# Reshaping a nanobody against a Cytobacillus transcriptional regulator

The target is a transcriptional regulator from Cytobacillus, possibly a single domain of it. The binder is a 123-residue nanobody.

Target sequence: MTAIKHDVFQAIADPTRRHVLQLLSKEELSIAAISAYFPISRTAVVKHLHILSDANLVKSHRKGRENIYHINPEPLTEVSQWLHYYEQFWNNKLTKLKFIVENDKEE

Starting binder: QVQLVESGGGLAKPGGSLRLSCVATGTDFYPSFMGWYRQAPGKDRELVAEIITERKINYADSVKGRFTISRDDAKNAVYLQMSDLKSEDTAVYYCNIFTDIDEDGKVYFYDYWGQGTRVTVSS

Predicted starting complex, target first:
Amino acid sequence: MTAIKHDVFQAIADPTRRHVLQLLSKEELSIAAISAYFPISRTAVVKHLHILSDANLVKSHRKGRENIYHINPEPLTEVSQWLHYYEQFWNNKLTKLKFIVENDKEE
Amino acid sequence: QVQLVESGGGLAKPGGSLRLSCVATGTDFYPSFMGWYRQAPGKDRELVAEIITERKINYADSVKGRFTISRDDAKNAVYLQMSDLKSEDTAVYYCNIFTDIDEDGKVYFYDYWGQGTRVTVSS
């Protein structure tokens, strides 16, 4: 059953949010530092981080007086599983052929 | 609990200057964004100036070149130096600070607002 607000596919659909995740995969950053990388408004940065946090794709911790964000890749396993379903579409023809070959051994 | 104390408003003549100050108390965190908004009679509240860092500052087009925002992180304070005041600048000015807080791996975003300080520009 679908979780109410943590749709990882919706969260990664936006190019800016994918770029934020890419930055956070390389280093931990405060919201101020993230904001400095993008020519977008504060409201847009906050919205992006809110969406990513709701999808559990980013987490944070306090460092001194700042809150520091980092990537949490765990929800991407759902994306990986979704992609594997469509790999089966391409692979089903190969699996079907293998099944035919292996079952010809009974003669 | 966070409280914002605003000062520096009042009456000014056209072409005059005022300096607004806002100090945040009751906080041990570093505000990520600080800024000033204003609301003129019969209008919606609008952004005047917002500062993230000294190098990342946003101004409304109507105040560029006339207003300067700055922040003092040691005091958790934000200032708005208003110069070349015009009658159109008449409004209630609100201090805003924004913070993000992590609690058990979930991030919460909070805006805090002052009570407002009135600025009147008239001959």

The site spans a helical face, including Ile31, Ser35, Arg42 and Val46, and a neighbouring strand-and-loop region from Val58 to Tyr69. Numbering is sequential along each chain, not an antibody scheme.

All structures and outcomes here come from comparing computed models, not from measurement. Each trial modifies the incumbent, the best design so far. Changed residues belong to the binder, and the partners they touch belong to the target.

## Trial 1: D28R/F29G/F33Y/K106G

In CDR1, Asp28 salt-bridges Arg62, Phe29 grazes Arg62 and Arg65, and Phe33 rests on Ile31, Ser35 and Arg42. CDR3's Lys106 has no steady partner. What do these changes do to binding?

Result: Predicted binding becomes much weaker.

No reliable pose emerges. Arginine at 28 may repel Arg62, though any of the changes could contribute.

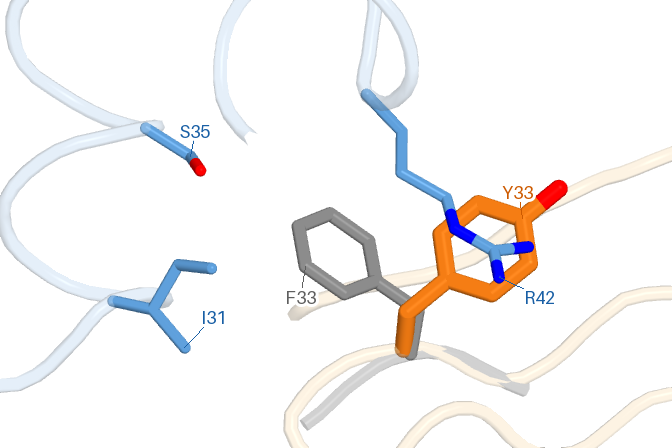
F33Y laid onto the earlier pose, with the old side chain gray, the new one orange, and target Ile31, Ser35 and Arg42 blue. Here and below, any dashes link polar atoms that lie close in one sampled model; the text follows the consensus of the predictions, so the two can differ.

## Trial 2: N96E

Asn96 in CDR3 hydrogen-bonds to Arg42. Would glutamate make the binder better?

Result: Probably yes, by prediction; this becomes the incumbent.

Glu96 forms a salt bridge with Arg42, and pairing opposite charges plausibly explains the gain. Binder Phe29 also settles against Glu66 and Asn67, and framework Asp73 gains a backbone hydrogen bond with Arg65.

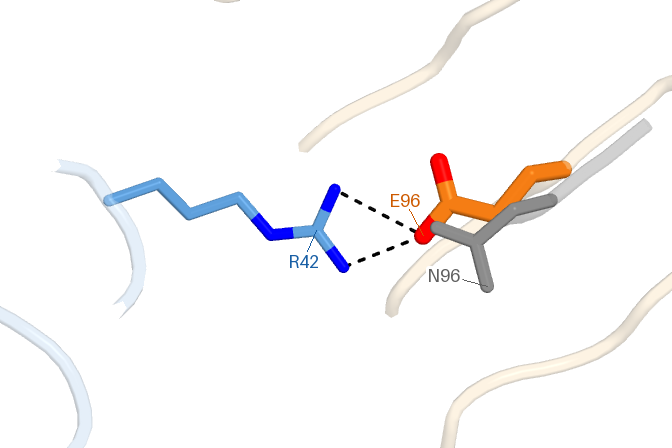
N96E beside target Arg42.

## Trial 3: F33N/G105Y

Phe33 lies against Ile31, Ser35 and Arg42, while CDR3's Gly105 makes no lasting contact. Do these changes damage the interface?

Result: Yes, predicted binding suffers badly.

The model cannot place the binder with confidence. Asparagine may be too small to replace the ring, or the loop may need glycine's flexibility.

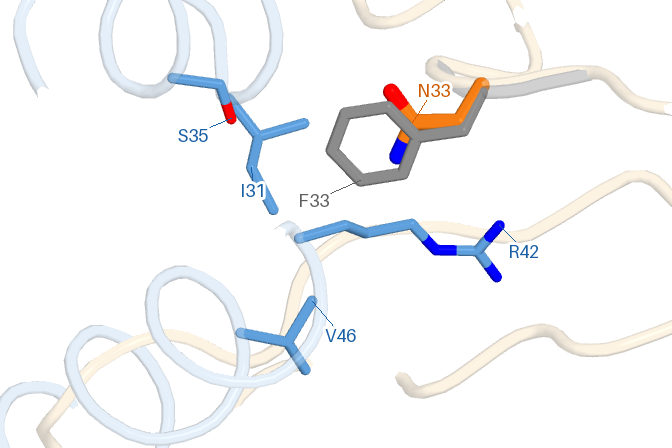
F33N laid onto the earlier pose near target Ile31, Ser35 and Arg42.

## Trial 4: F33Y

This change just adds a hydroxyl to the ring touching Ile31, Ser35 and Arg42. Is it a gain, a loss or neutral?

Result: A large predicted loss.

No dependable pose remains. The hydroxyl seems hard to accommodate in this incumbent, but the contacts do not reveal why.

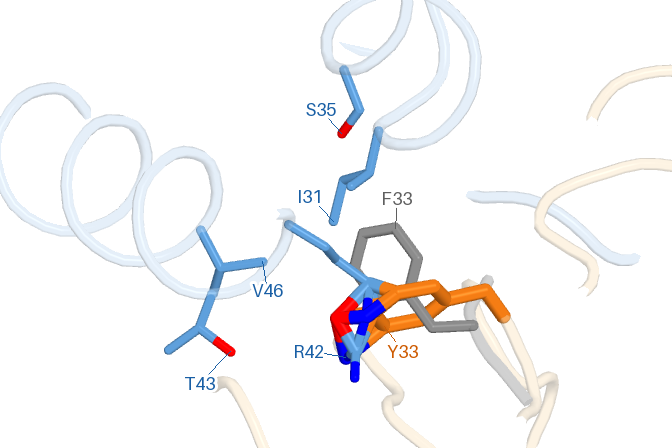
F33Y near target Ile31, Ser35 and Arg42.

## Trial 5: F29T/F33T/I101S/G105W

Phe29 contacts Arg62, Glu66 and Asn67, and Phe33 sits on the helical face. In CDR3, Ile101 brushes Asn67 and Gly105 has no regular partner. Better, worse or a tie?

Result: Far worse, as modelled.

The binder's placement becomes uncertain. Trading both rings for threonines probably removes useful packing, though neither change is isolated.

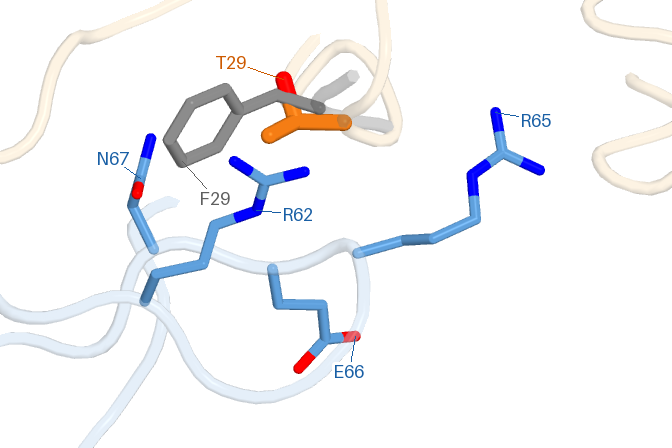
F29T near target Arg62, Glu66 and Asn67.

## Trial 6: D28W/D102R

Asp28 pairs with Arg62 and makes backbone hydrogen bonds with it and Arg65. CDR3's Asp102 leans on Ser60. How does binding respond?

Result: It is predicted to weaken sharply.

No convincing complex forms. Losing two acids and adding an arginine may suit this basic region poorly.

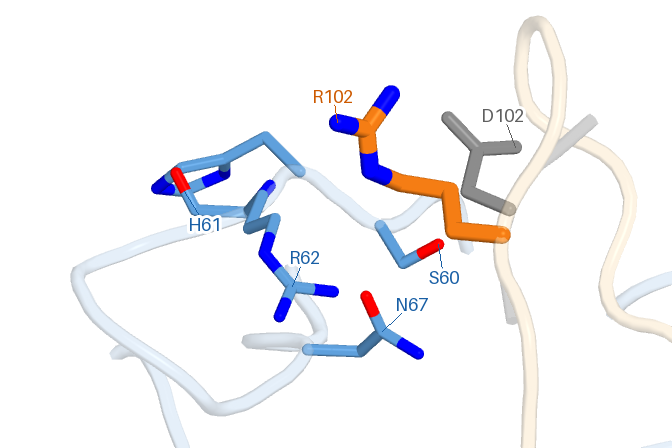
D102R near target Ser60, His61 and Arg62.

## Trial 7: Y30L/F33Y/K56L/E96N

CDR1's Tyr30 touches Arg65 and Glu66, and Phe33 touches Ile31, Ser35 and Arg42. CDR2's Lys56 bonds to the Ser35 and Phe38 backbones, while Glu96 pairs with Arg42. Would this set improve the binder?

Result: Probably yes; the prediction favors it, and all four changes carry forward.

Leu30 keeps a backbone-to-backbone hydrogen bond with Arg65. Tyr33 hydrogen-bonds to Ser35, Leu56 packs against Ser35 and Ala36, and Asn96 again bonds to Arg42. Since F33Y fared badly alone, its effect apparently depends on the accompanying changes.

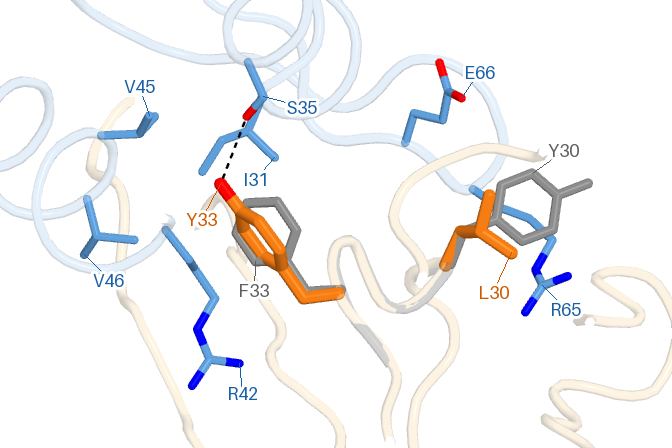
F33Y and Y30L with target Ser35, Arg42 and Arg65.

## Trial 8: I101F/F109S/D111E

In CDR3, Ile101 skims Asn67, Phe109 covers Val46 and His50, and Asp111 salt-bridges Arg42. Is the interface harmed?

Result: Yes, severely, according to the model.

The pose is no longer trustworthy. Serine would leave a hydrophobic patch uncovered, and the longer glutamate might misalign the salt bridge.

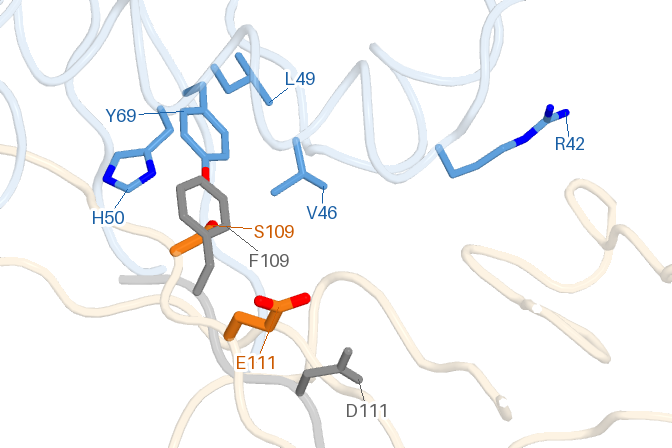
F109S and D111E near target Arg42, Val46 and His50.

## Trial 9: D28S/S32R/F98R

Asp28 pairs with Arg62, CDR1's Ser32 lightly touches Ile31, and CDR3's Phe98 presses on Arg42 and Val46. Gain, loss or neutral?

Result: A heavy computed loss.

No clear binding mode appears. Added positive charge near Arg42 is a plausible cause.

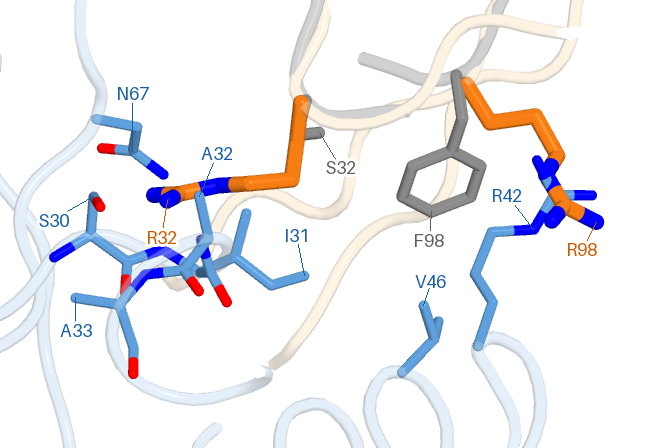
F98R and S32R laid onto the earlier pose near target Ile31, Arg42 and Val46.

## Trial 10: D28F/F29Y/L30G/D102T

Asp28, Phe29 and Leu30 together engage Arg62, Arg65, Glu66 and Asn67. Asp102 bonds to Ser60 and touches His61. Is the variant better, worse or tied?

Result: Much worse in the prediction.

The binder finds no settled position. Rewriting three consecutive residues may distort CDR1's fit against the Arg65 loop.

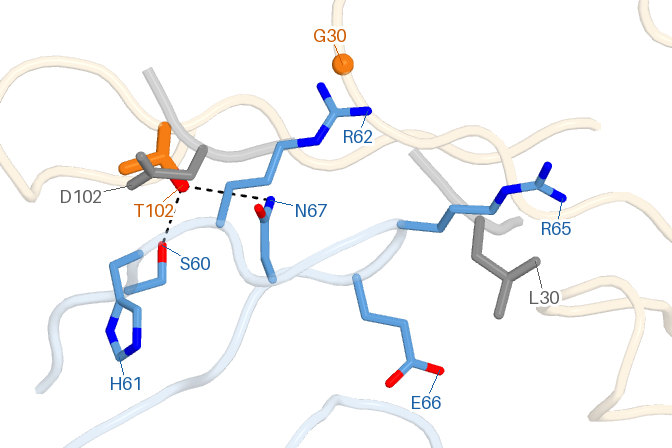
D102T and L30G near target Ser60, His61 and Arg65.

## Trial 11: Y33V/N96T/D102A/V107I

Tyr33, Asn96 and Asp102 hydrogen-bond to Ser35, Arg42 and Ser60 respectively. CDR3's Val107 rests on Tyr69. What follows for binding?

Result: It is expected to become far weaker.

No credible pose results. Shortening those polar side chains probably sacrifices their hydrogen bonds, along with Tyr33's packing.

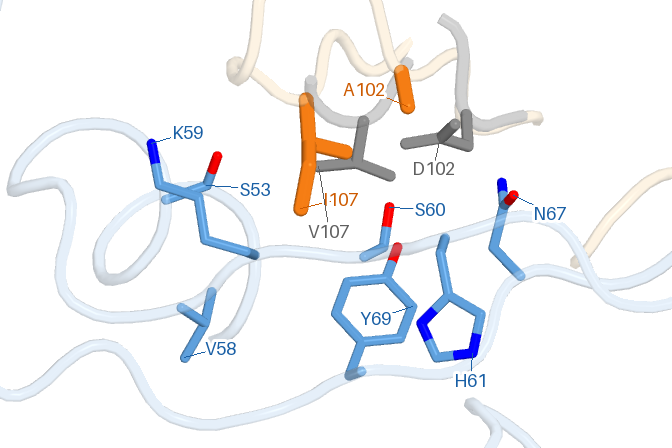
V107I and D102A near target Ser60 and Tyr69.

## Trial 12: D102Y

Asp102 bonds to Ser60 and packs against it and His61. Would tyrosine serve better?

Result: Probably not; the model makes it look worse.

Tyr102 still touches Ser60 but loses the hydrogen bond and the His61 contact. Binder Asp100 regains a bond to Asn67, apparently too little compensation in this background.

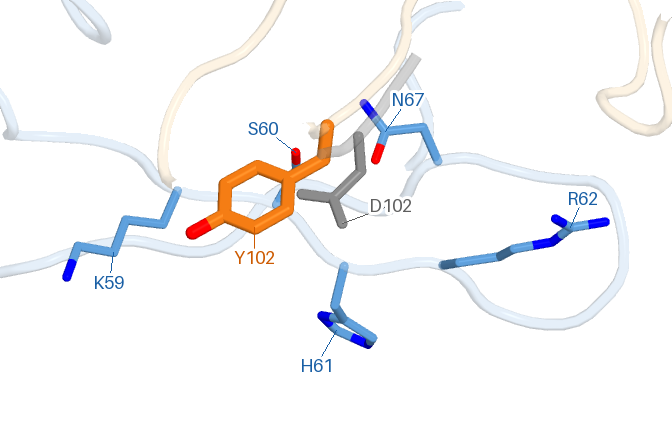
D102Y beside target Ser60 and His61.

## Trial 13: V107I

Val107 sits against Tyr69. Does a slightly larger side chain damage the interface?

Result: No, predicted binding holds about level, and the incumbent stays.

Ile107 additionally reaches Lys59 and Ser60, while binder Asp28 loses its salt bridge to Arg62. These effects may cancel.

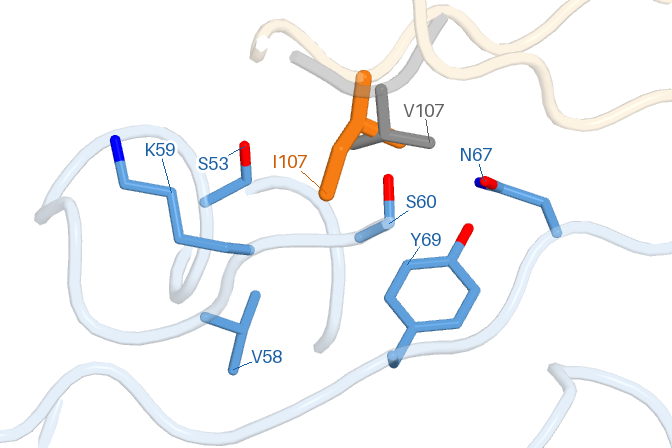
V107I beside target Lys59, Ser60 and Tyr69.

## Trial 14: L56K/F98L/D102Y

Leu56 contacts Ser35 and Ala36, Phe98 contacts Arg42 and Val46, and Asp102 contacts Ser60 and His61. Is this a gain, a loss or neutral?

Result: A predicted gain, making it the incumbent.

Lys56 restores hydrogen bonds to the Ser35 and Phe38 backbones, Leu98 stays on Arg42, and Tyr102 lies on Lys59 and Ser60. Binder Ser32 now packs on Ile31 as Tyr33 leaves it. D102Y was unfavorable alone, so its companions may outweigh its cost or help it fit.

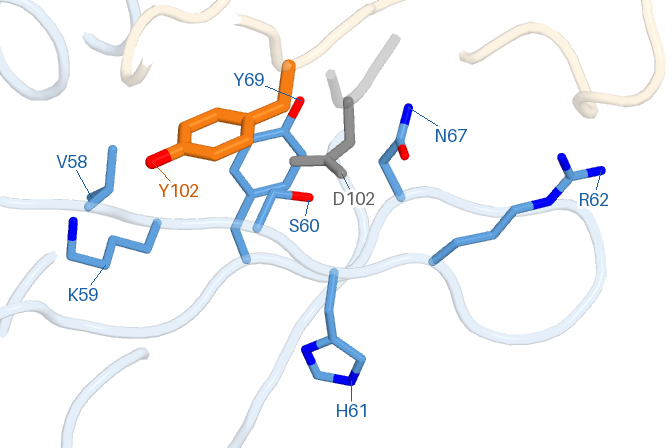
D102Y beside target Lys59 and Ser60.

## Trial 15: I52V/I101T

CDR2's Ile52 touches Ala32 and Ser35, while Ile101 only grazes Asn67. Better, worse or a tie?

Result: Better, as computed; both changes are kept.

Val52 retains Ala32, and Thr101 brushes Asn67 and Tyr69. Binder Lys56 gains hydrogen bonds to Ser35 and the Ile40 backbone. The smaller valine may give it room, though the two changes are not tested separately.

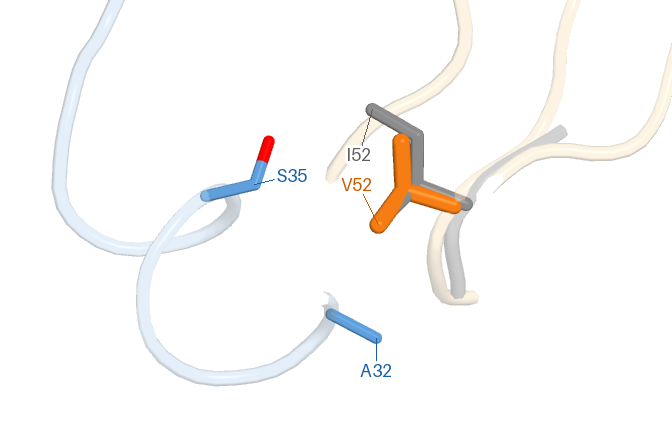
I52V beside target Ala32 and Ser35.

## Trial 16: F29R/F109Y

Phe29 rests on Arg62 and Asn67, and Phe109 nestles among Ile31, Val46, Leu49 and His50. What is the consequence for binding?

Result: Predicted binding falls steeply.

The model gives no firm pose. Arg29 might repel Arg62, or Tyr109 might bury a hydroxyl in largely nonpolar surroundings.

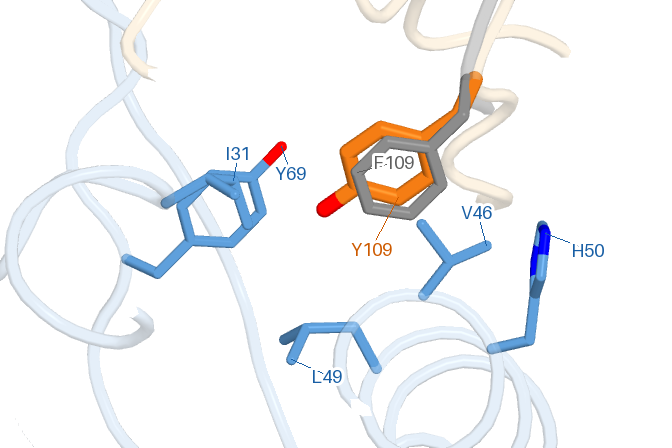
F109Y laid onto the earlier pose near target Ile31, Val46, Leu49 and His50.

## Trial 17: Y33R/V107G

Tyr33 bonds to Ser35 and lies on Arg42. Val107 contacts Leu49, Ser53 and Tyr69. Would these changes help?

Result: Probably not; the prediction looks far worse.

The docking becomes unreliable. Arg33 would put like charges together, and glycine would remove Val107's side-chain packing.

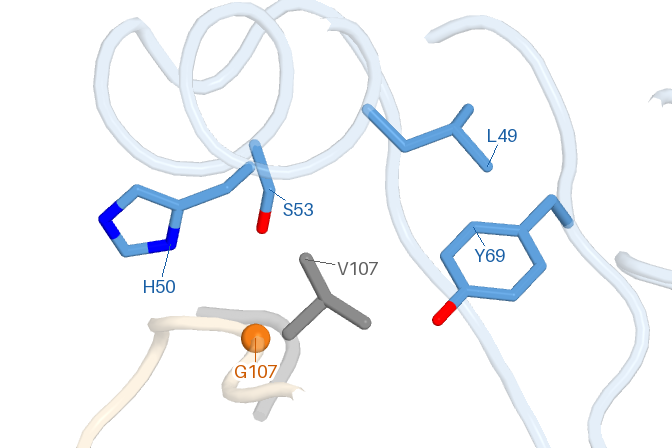
V107G near target Leu49, Ser53 and Tyr69.

## What this target wants

The best design comes from trial 15 and carries Y30L/F33Y/I52V/F98L/I101T/D102Y, with Lys56 and Asn96 back as they began. It is predicted to bind far better than the start, with a confidently modelled interface.

Final binder: QVQLVESGGGLAKPGGSLRLSCVATGTDFLPSYMGWYRQAPGKDRELVAEIVTERKINYADSVKGRFTISRDDAKNAVYLQMSDLKSEDTAVYYCNILTDTYEDGKVYFYDYWGQGTRVTVSS

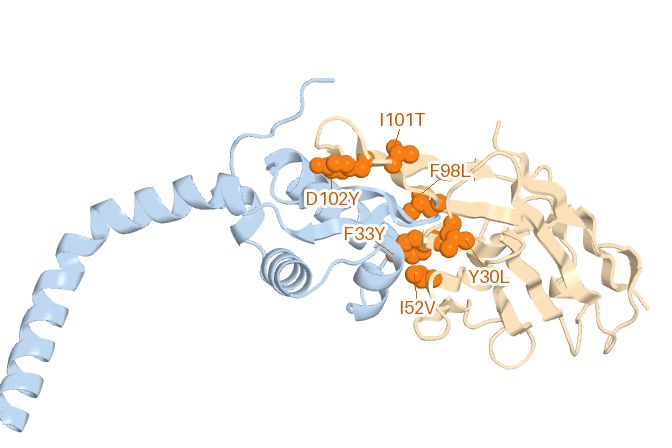
The final complex, with the target pale blue, the binder pale orange and side chains that differ from the start as orange spheres.

The predictions favor surrounding target Arg42 with an acid at binder position 111, a hydrogen-bond acceptor at 96, a hydrophobic side chain at 98 and an aromatic ring at 33. Phe109 covers the target's Ile31, Val46, Leu49 and His50, while valine or isoleucine at 107 suits Tyr69.

Around this core, the models favor binder Lys56 bonding to the backbone near target Ser35, with a compact Val52 on Ala32. Across the site, binder Phe29 rests on Arg62, the backbone of Leu30 bonds to Arg65, and Asp100, never varied, bonds to Asn67 and Tyr69.

They disfavor new arginines near the target's own and the loss of rings at binder positions 29, 33 and 109, although that evidence comes from combined changes. Tyrosine at 33 or 102 is favored only in certain combinations, so each needs judging alongside the rest of the binder.